The target is the transcriptional regulator MraZ, from Verrucomicrobiota.

Target sequence: MSIFRHFRFGPLDRQLDTKGRISLPVDWRPPAEESFYLVKVKVFGVPGLRALTQGAFAKKLEDIEGLPDSTPRLRDQAKNMLFGATVEGNVSAQGKLTIPKALAEAHGMSLPGTVTLIGRGDSFEIFTPENATTLETAEAREREENSMINDVLNLS

Starting minibinder sequence: SEEEERLRRILNIIQSSKDYARSQMAASSAGSSASRRARNVYRMLSKLERNIRRQLRRAERERQ

The predicted pose of the binder on its target:
């Protein structure tokens, strides 16, 4: 059983066209006829979009239901906040992900323009190149301040 | 199987969330932003539900 099927690695720059479309690497594309869920996120305080497959989104719902020491009201609030932060991103037969124009503009993404995709394994994130650089700096600082992470990874 | 059981749990979560969205539509004025948001959530969850049911049917066929 391959644990790396649909596993996304590394940063990649891609062109976002005038209609808000990005060609995804073949290995990053979802099952046929499946969209991504684009979730508005902040990673180390840096705004971006996280692309979840439908399976990964369903797992997020499971995680909310399993929150320890949570009440039904808290879990309903968390789900509503997740839904409110989520937009569907259609993927064409050619492997092009569409980011709705309003969403791209809200994140400072030019149409057309360049975005940086960051593979996170079972998901990926989308940032402007400027924000991806800011994120890289923040991650490097966190590694320097957290000896457990640094001891395991030895990343520069 | 564990996969089938997990998919059924996810469907229950989706149904509960759809029921909540429907109750919010009923409690909101027609045409309000709250009503539109609840309707959009309901539609999103319906698409997710169809996808999860398709996965469940596939898993059931593979188990035979």
């Amino acid at each position: 059983m391959s644990i790396f099927r649909h596993f996304r690695f590394g940063p990649l720059d891609r062109q976002l066209d005038t209609k808000g479309r990005i060609s995804l690497p073949v290995d990053w594309r979802p099952p046929a006829e499946e969209s991504f869920y684009l979730v508005k996120v902040k990673v180390f305080g840096v705004p971006g979009l996280r692309a979840l497959t439908q399976g990964a989104f369903a797992k997020k719902l499971e995680d909310i239901e399993g929150l320890p020491d949570s009440t039904p009201r808290l879990r309903d609030q968390a789900k509503n906040m997740l839904f409110g932060a989520t937009v569907e991103g259609n993927v064409s037969a050619q492997g092009k992900l569409t980011i709705p124009k309003a969403l791209a503009e809200a994140h400072g993404m030019s149409l057309p323009g360049t975005v940086t995709l960051i593979g996170r394994g079972d998901s990926f994130e989308i940032f402007t190149p400027e924000n991806a650089t800011t994120l890289e700096t923040a991650e490097a600082r966190e590694r320097e301040e957290n000896s457990m992470i640094n001891d395991v990874l030895n990343l520069s | 199987s564990e996969e089938e059981e997990r998919l059924r749990r996810i469907l229950n979560i989706i149904q509960s969330s759809k029921d909540y969205a429907r109750s919010q539509m009923a409690a909101s004025s027609a045409g309000s932003s709250a009503s539109r948001r609840a309707r959009n959530v309901y539609r999103m969850l319906s698409k997710l539900e169809r996808n999860i049911r398709r996965q469940l049917r596939r898993a059931e066929r593979e188990r035979q």

Every structure and outcome here comes from prediction, with no affinity measured.

## Trial 1: L48K

L48K is a predicted regression from the starting design, which remains the template, meaning the best design so far. Leu48, on the binder's second helix, rests against target Tyr37, Gln54 and Phe57. With lysine there, the binder cannot be placed reliably. A charged group probably suits this largely aromatic patch poorly.

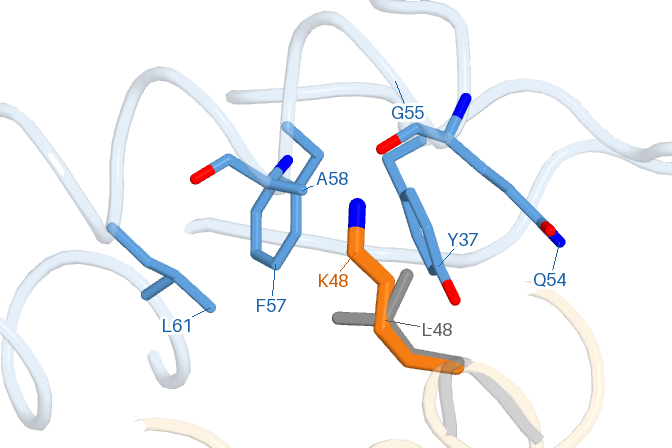
L48K, laid onto the earlier design's pose near target Tyr37, Gln54 and Phe57, with the old side chain gray, the new one orange and target residues blue. Throughout, dashed lines are the polar contacts of just the one model drawn; the text follows the consensus of the predictions, so the two can differ.

## Trial 2: S17F and I52Y

Following S17F and I52Y, predicted affinity increases greatly, and this design becomes the template. On the binder's first helix, Ser17 meets only target Phe83, whereas Phe17 also reaches Leu61, Ile64, Glu65 and Lys79. On the second, Tyr52 settles against target Ala58, which Ile52 only grazes. The binder shifts, giving its Tyr20 and Met44 more contact while its Arg6 and Arg9 lose their salt bridges to target Glu62. Burying more nonpolar surface plausibly outweighs that loss, though this trial cannot divide the credit between the swaps.

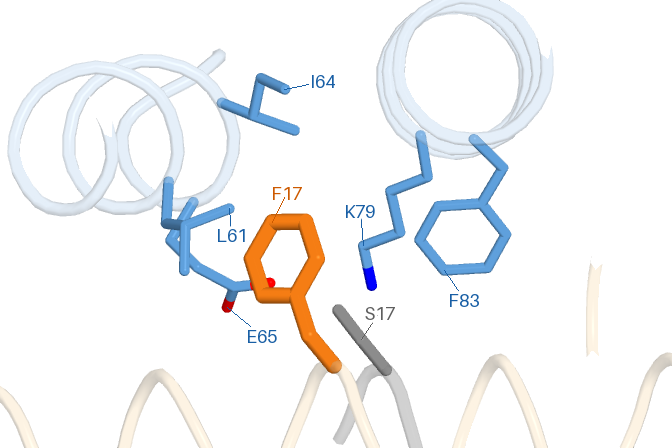
S17F among target Leu61, Ile64, Glu65, Lys79 and Phe83.

## Trial 3: F17D

F17D is likely a large setback. The binder's Asp17 forms a salt bridge with target Lys79, but gives up the ring's packing against Leu61, Ile64 and Phe83 and brings a negative charge close to Glu65. An ion pair seems poor compensation for uncovered nonpolar surface and charge repulsion. The template keeps Phe17.

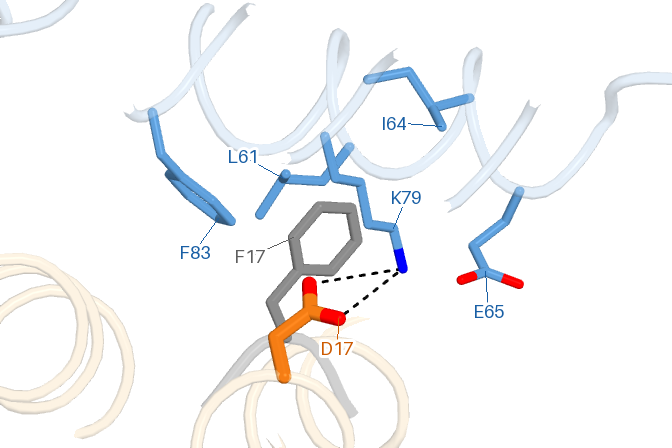
F17D with target Leu61, Ile64, Glu65, Lys79 and Phe83.

## Trial 4: Y20N

With Y20N, modelled binding drops sharply. Tyr20, on the binder's first helix, lies across target Asp76, Lys79, Asn80 and Phe83 and hydrogen-bonds to Asn80. Asparagine can form hydrogen bonds too, but here it only brushes Lys79, apparently too short to cover this surface. Tyrosine stays.

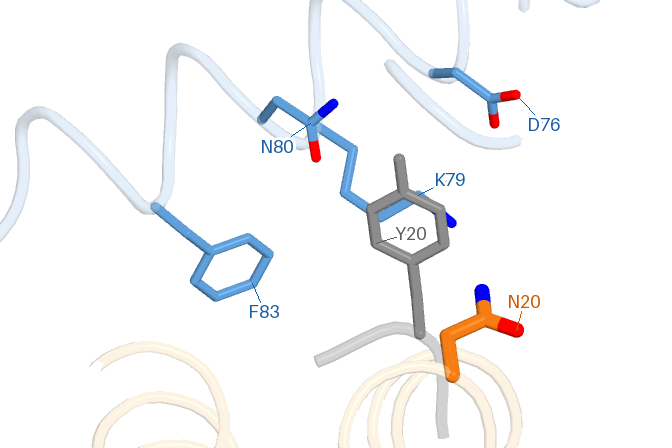
Y20N beside target Asp76, Lys79, Asn80 and Phe83.

## Trial 5: L45W

L45W is worth a look, because it severely impairs predicted binding. Leu45, on the binder's second helix, hardly reaches target Phe57 and Leu61, and tryptophan packs against both. However, binder Phe17 loses target Ile64 and Glu65, and binder Tyr20 loses Asp76. The bulky ring may unseat these residues, at a cost that new polar contacts elsewhere do not repay. The swap is dropped.

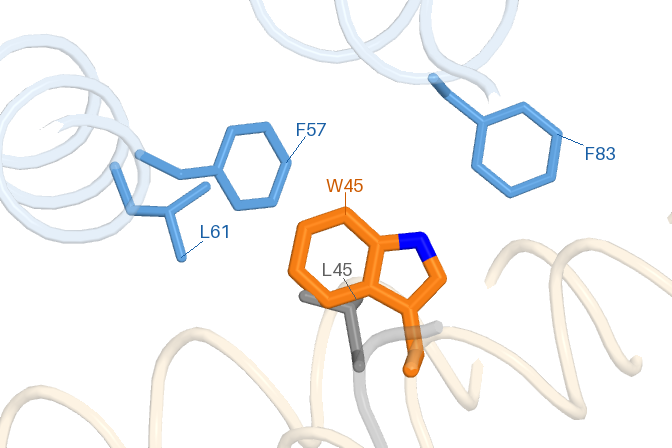
L45W near target Phe57, Leu61 and Phe83.

## Trial 6: F17V and Y20G

For F17V with Y20G, the predicted binding outlook is strongly negative. The binder loses both rings that cover the target from Leu61 across to Phe83, and no dependable pose emerges. Lost packing is the likely cause, and glycine may also loosen the helix. Neither swap is kept.

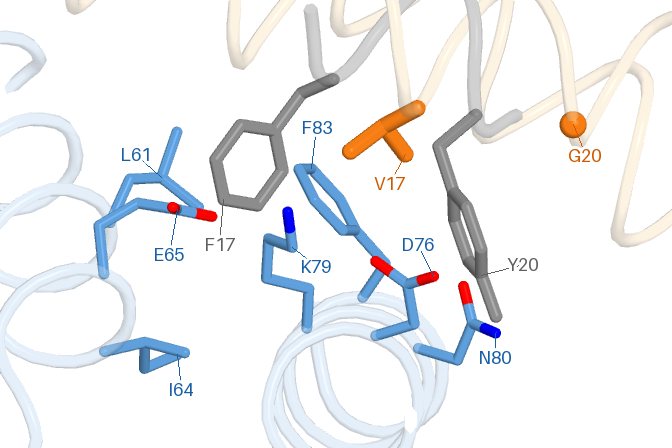
F17V and Y20G with target Leu61, Ile64, Glu65, Asp76, Lys79, Asn80 and Phe83.

## Trial 7: K47Y

K47Y is a computed step back from the template. Lys47, on the binder's second helix, forms a salt bridge with target Glu88, while tyrosine finds no lasting partner. Positive charge appears more useful than a ring beside this acidic residue, and lysine is retained.

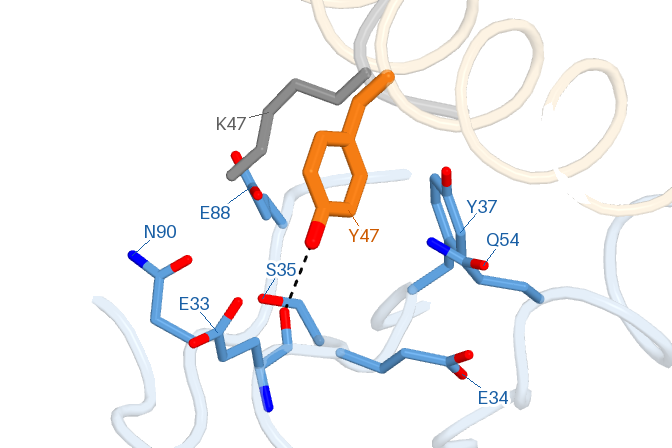
K47Y near target Ser35, Tyr37 and Glu88.

## Trial 8: M44H

After M44H, predicted affinity decreases steeply. Met44 extends from the binder's second helix onto the target's strands, touching Tyr37, Thr86, Val87 and Glu88. Histidine keeps only Glu88, to which it adds a hydrogen bond. A flexible, nonpolar chain probably follows this surface better than a rigid, polar ring. Met44 remains.

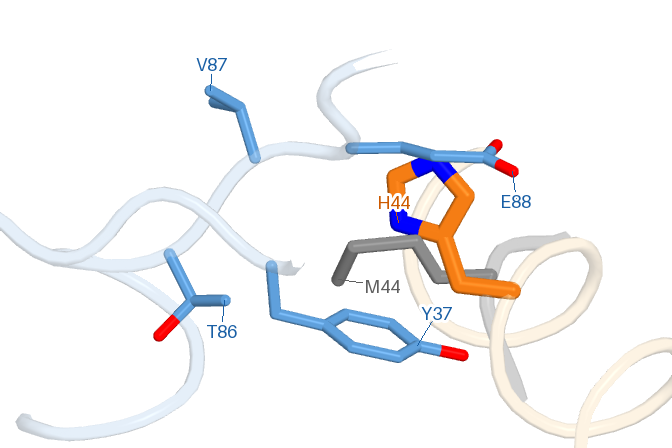
M44H with target Tyr37, Thr86, Val87 and Glu88.

## Trial 9: F17V and V41I

F17V with V41I is likely a setback. Binder Val17 still meets target Leu61, Lys79 and Phe83, but misses Ile64 and Glu65. On the binder's second helix, Ile41 touches target Phe83 just as Val41 does, while its neighbours Met44 and Leu48 lose some packing. The shorter reach at position 17 could explain the result, but so could extra bulk at 41. The template is unchanged.

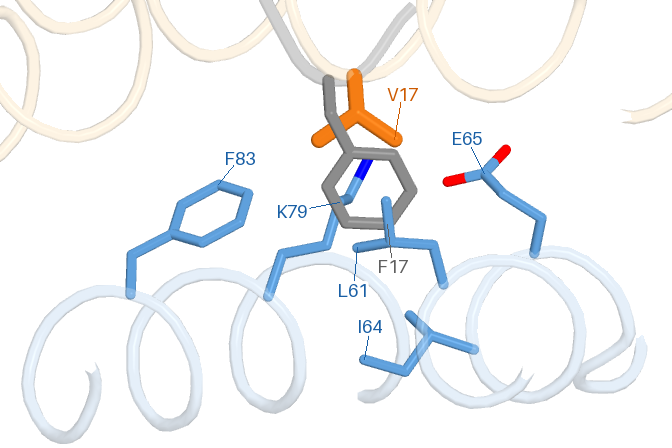
F17V among target Leu61, Ile64, Glu65, Lys79 and Phe83.

## Trial 10: L45Y

With L45Y, modelled binding holds steady. Like tryptophan, tyrosine turns the binder's glancing contact with target Phe57 and Leu61 into fuller packing. Target Phe83 loses binder Phe17 but gains Gln24 and Ala38, and binder Ser16 picks up a hydrogen bond to target Lys79. Binder Tyr20 and Met44 each give up some contact. Gains and losses seem to cancel, and Leu45 stays.

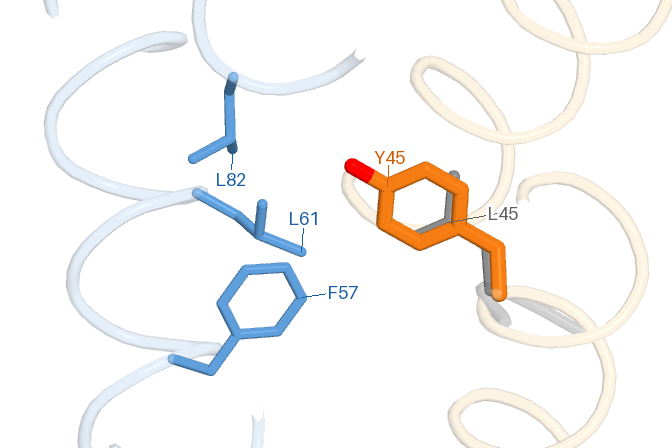
L45Y beside target Phe57, Leu61 and Leu82.

## Trial 11: S16H

S16H is worth a look, because it leaves predicted binding about level despite adding a hydrogen bond. Ser16, on the binder's first helix, skims target Glu65 and Lys79, and histidine bonds to Glu65. Such a bond may gain little because both partners could otherwise bond to water. The swap is not carried forward.

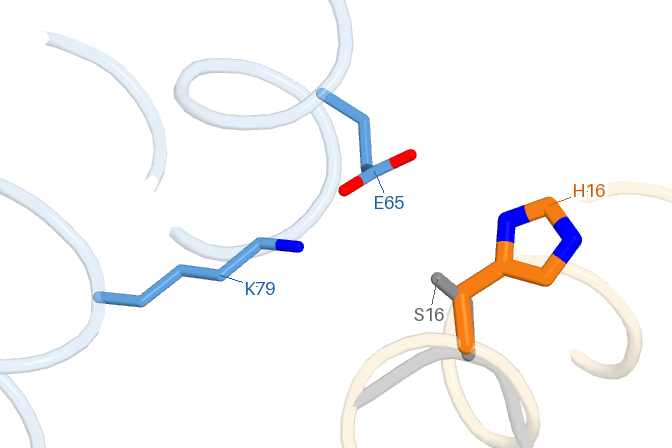
S16H near target Glu65 and Lys79.

## Trial 12: Q55L

Q55L is a predicted improvement and enters the template. Gln55, on the binder's second helix, has no stable target contact, and leucine only grazes target Gln54. Binder Lys47 also gains a hydrogen bond to target Ser35. These small changes do not clearly explain the gain, though leucine's strong preference for helices may contribute.

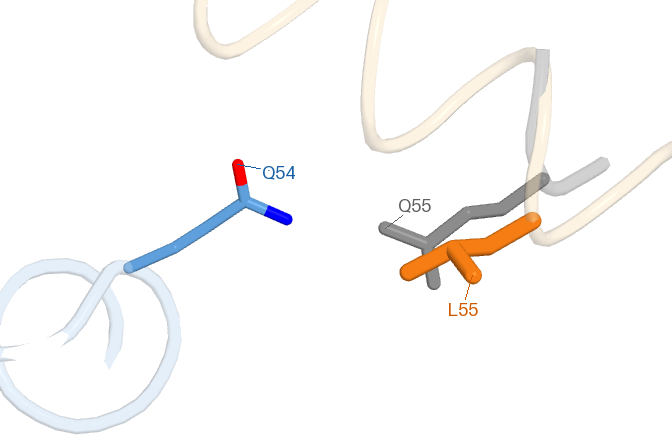
Q55L beside target Gln54.

## Trial 13: V41A

Following V41A, predicted affinity increases, and the template takes this swap too. Binder Ala41 keeps valine's contact with target Phe83, and binder Leu45 now rests against that ring as well. A smaller side chain may let the helix settle more closely, and alanine also favors helices more than valine does. Both readings fit the poorer result with Ile41, although that trial also changes position 17.

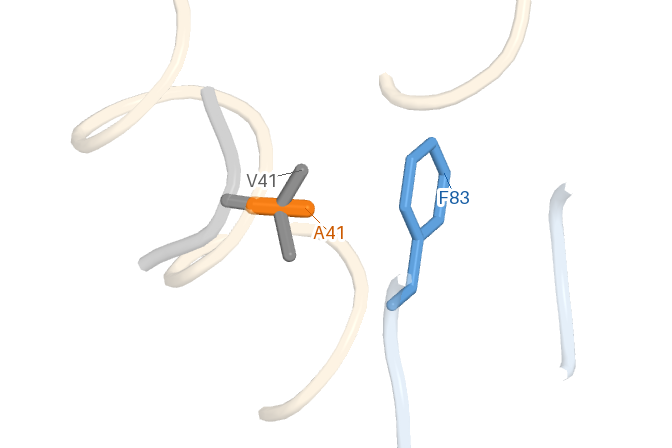
V41A beside target Phe83.

## Trial 14: Y20S and A21F

Y20S with A21F is likely a wash. Binder Ser20 loses tyrosine's packing and hydrogen bond, keeping only a faint touch on target Lys79. Next door, Phe21 reaches target Lys79 and Phe83, where Ala21 meets only Phe83, and binder Gln24 now hydrogen-bonds to target Asn80. Given the cost of Y20N, the new ring and bond plausibly stand in for Tyr20. Neither swap is adopted.

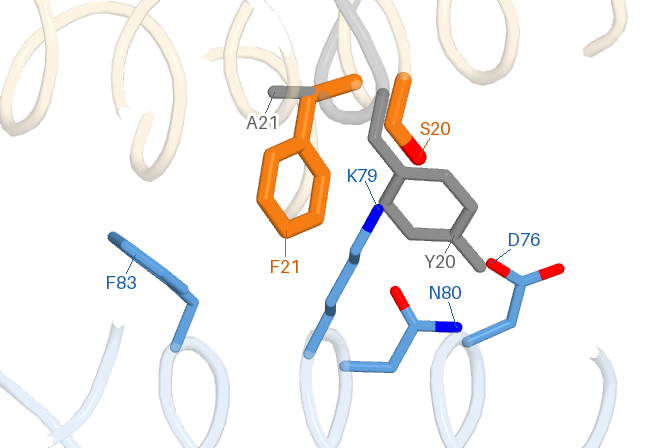
Y20S and A21F with target Asp76, Lys79, Asn80 and Phe83.

## Trial 15: N12R

With N12R, modelled binding stays about the same. Neither asparagine nor arginine at this position on the binder's first helix keeps any contact with the target, which probably explains the indifference. The template retains Asn12.

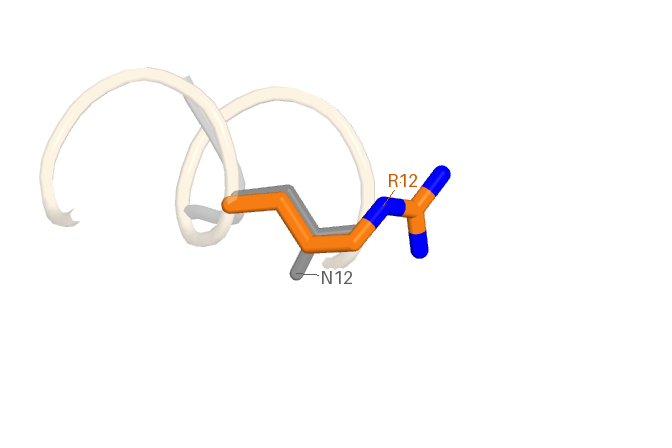
N12R, with no target residue close enough to be drawn.

## Trial 16: R43M and R54K

R43M with R54K is worth a look in terms of charge, and its predicted binding outlook is neutral. On the binder's second helix, Met43 gives up arginine's salt bridge to target Glu88, while Lys54 forms one with target Glu33, which Arg54 scarcely reaches. One bridge may offset the other, or neither may matter much. Both swaps are left behind.

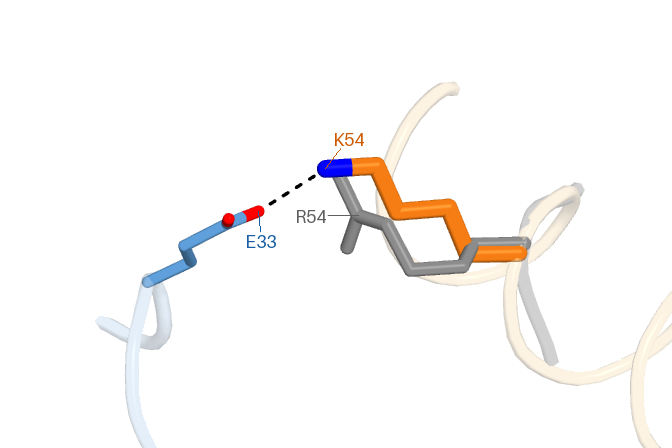
R54K beside target Glu33.

## Trial 17: A21F and Q24K

A21F with Q24K greatly impairs predicted binding. In the template, binder Ala21 sits against target Phe83 and binder Gln24 lightly touches target Asn80. The variant has no reliable pose from which to read new contacts. Phe21 is tolerated beside Ser20, so it may crowd the tyrosine present here. Alternatively, Lys24 may be unwelcome near target Lys79. The trial cannot separate these possibilities, and neither swap is kept.

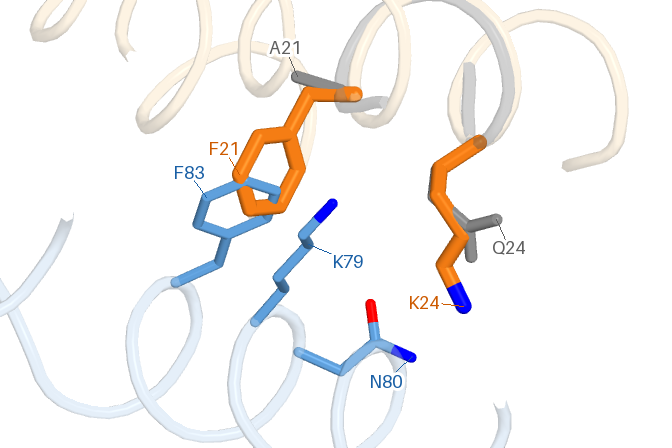
A21F and Q24K, laid onto the earlier design's pose, with target Lys79, Asn80 and Phe83.

## Trial 18: E3I

For E3I, the binding outlook is likely neutral. Glu3, near the start of the binder's first helix, has no persistent target partner, and isoleucine just brushes target Met1. Binder Arg6 regains its salt bridge to target Glu62 without evident benefit, suggesting that this pair contributes little. Glu3 stays.

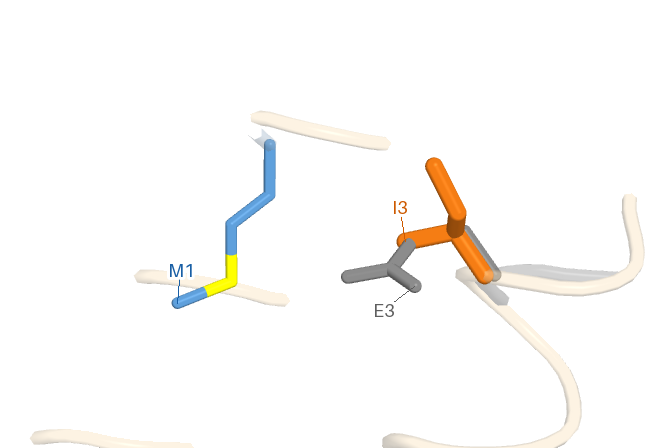
E3I near target Met1.

## The best design and what the target favors

The best design carries S17F, I52Y, Q55L and V41A. It has a confidently modelled interface and is predicted to bind far better than the starting design.

Final sequence: SEEEERLRRILNIIQSFKDYARSQMAASSAGSSASRRARNAYRMLSKLERNYRRLLRRAERERQ

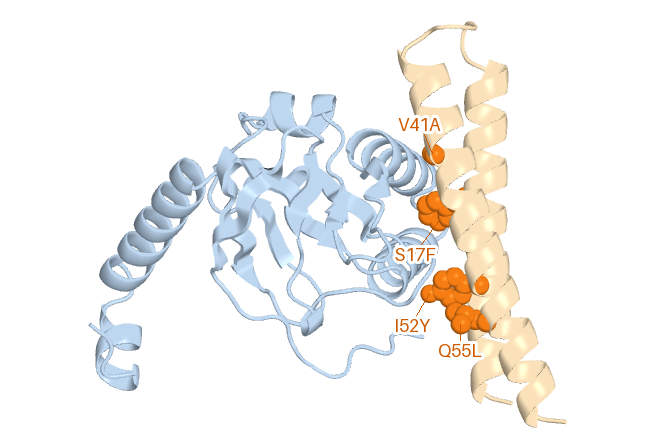
The whole final complex, with the target pale blue, the binder pale orange and the side chains that differ from the start as orange spheres.

The predictions favor a binder whose first helix lays aromatic rings over the target's helices. Phenylalanine at binder position 17 covers target Leu61, Ile64 and Phe83, and tyrosine at 20 covers Lys79 and hydrogen-bonds to Asn80. Serine at 20 paired with phenylalanine at 21 does about as well.

On the binder's second helix, they favor a small residue at 41 against target Phe83, flexible methionine at 44 across Tyr37 and Thr86, a positive charge at 47 for Glu88, and leucine at 48 against Tyr37 and Phe57. Leucine helps at 55, and leucine or tyrosine serves at 45. Tyrosine at 52 belongs to the best design, though its own contribution is untested.

The predictions argue against charge at binder positions 17 and 48, histidine at 44, tryptophan at 45, combining Phe21 with Lys24, and removing the ring at 20 without a substitute. An extra hydrogen bond or salt bridge is expected to offer little on this target if it comes at the cost of broad nonpolar packing.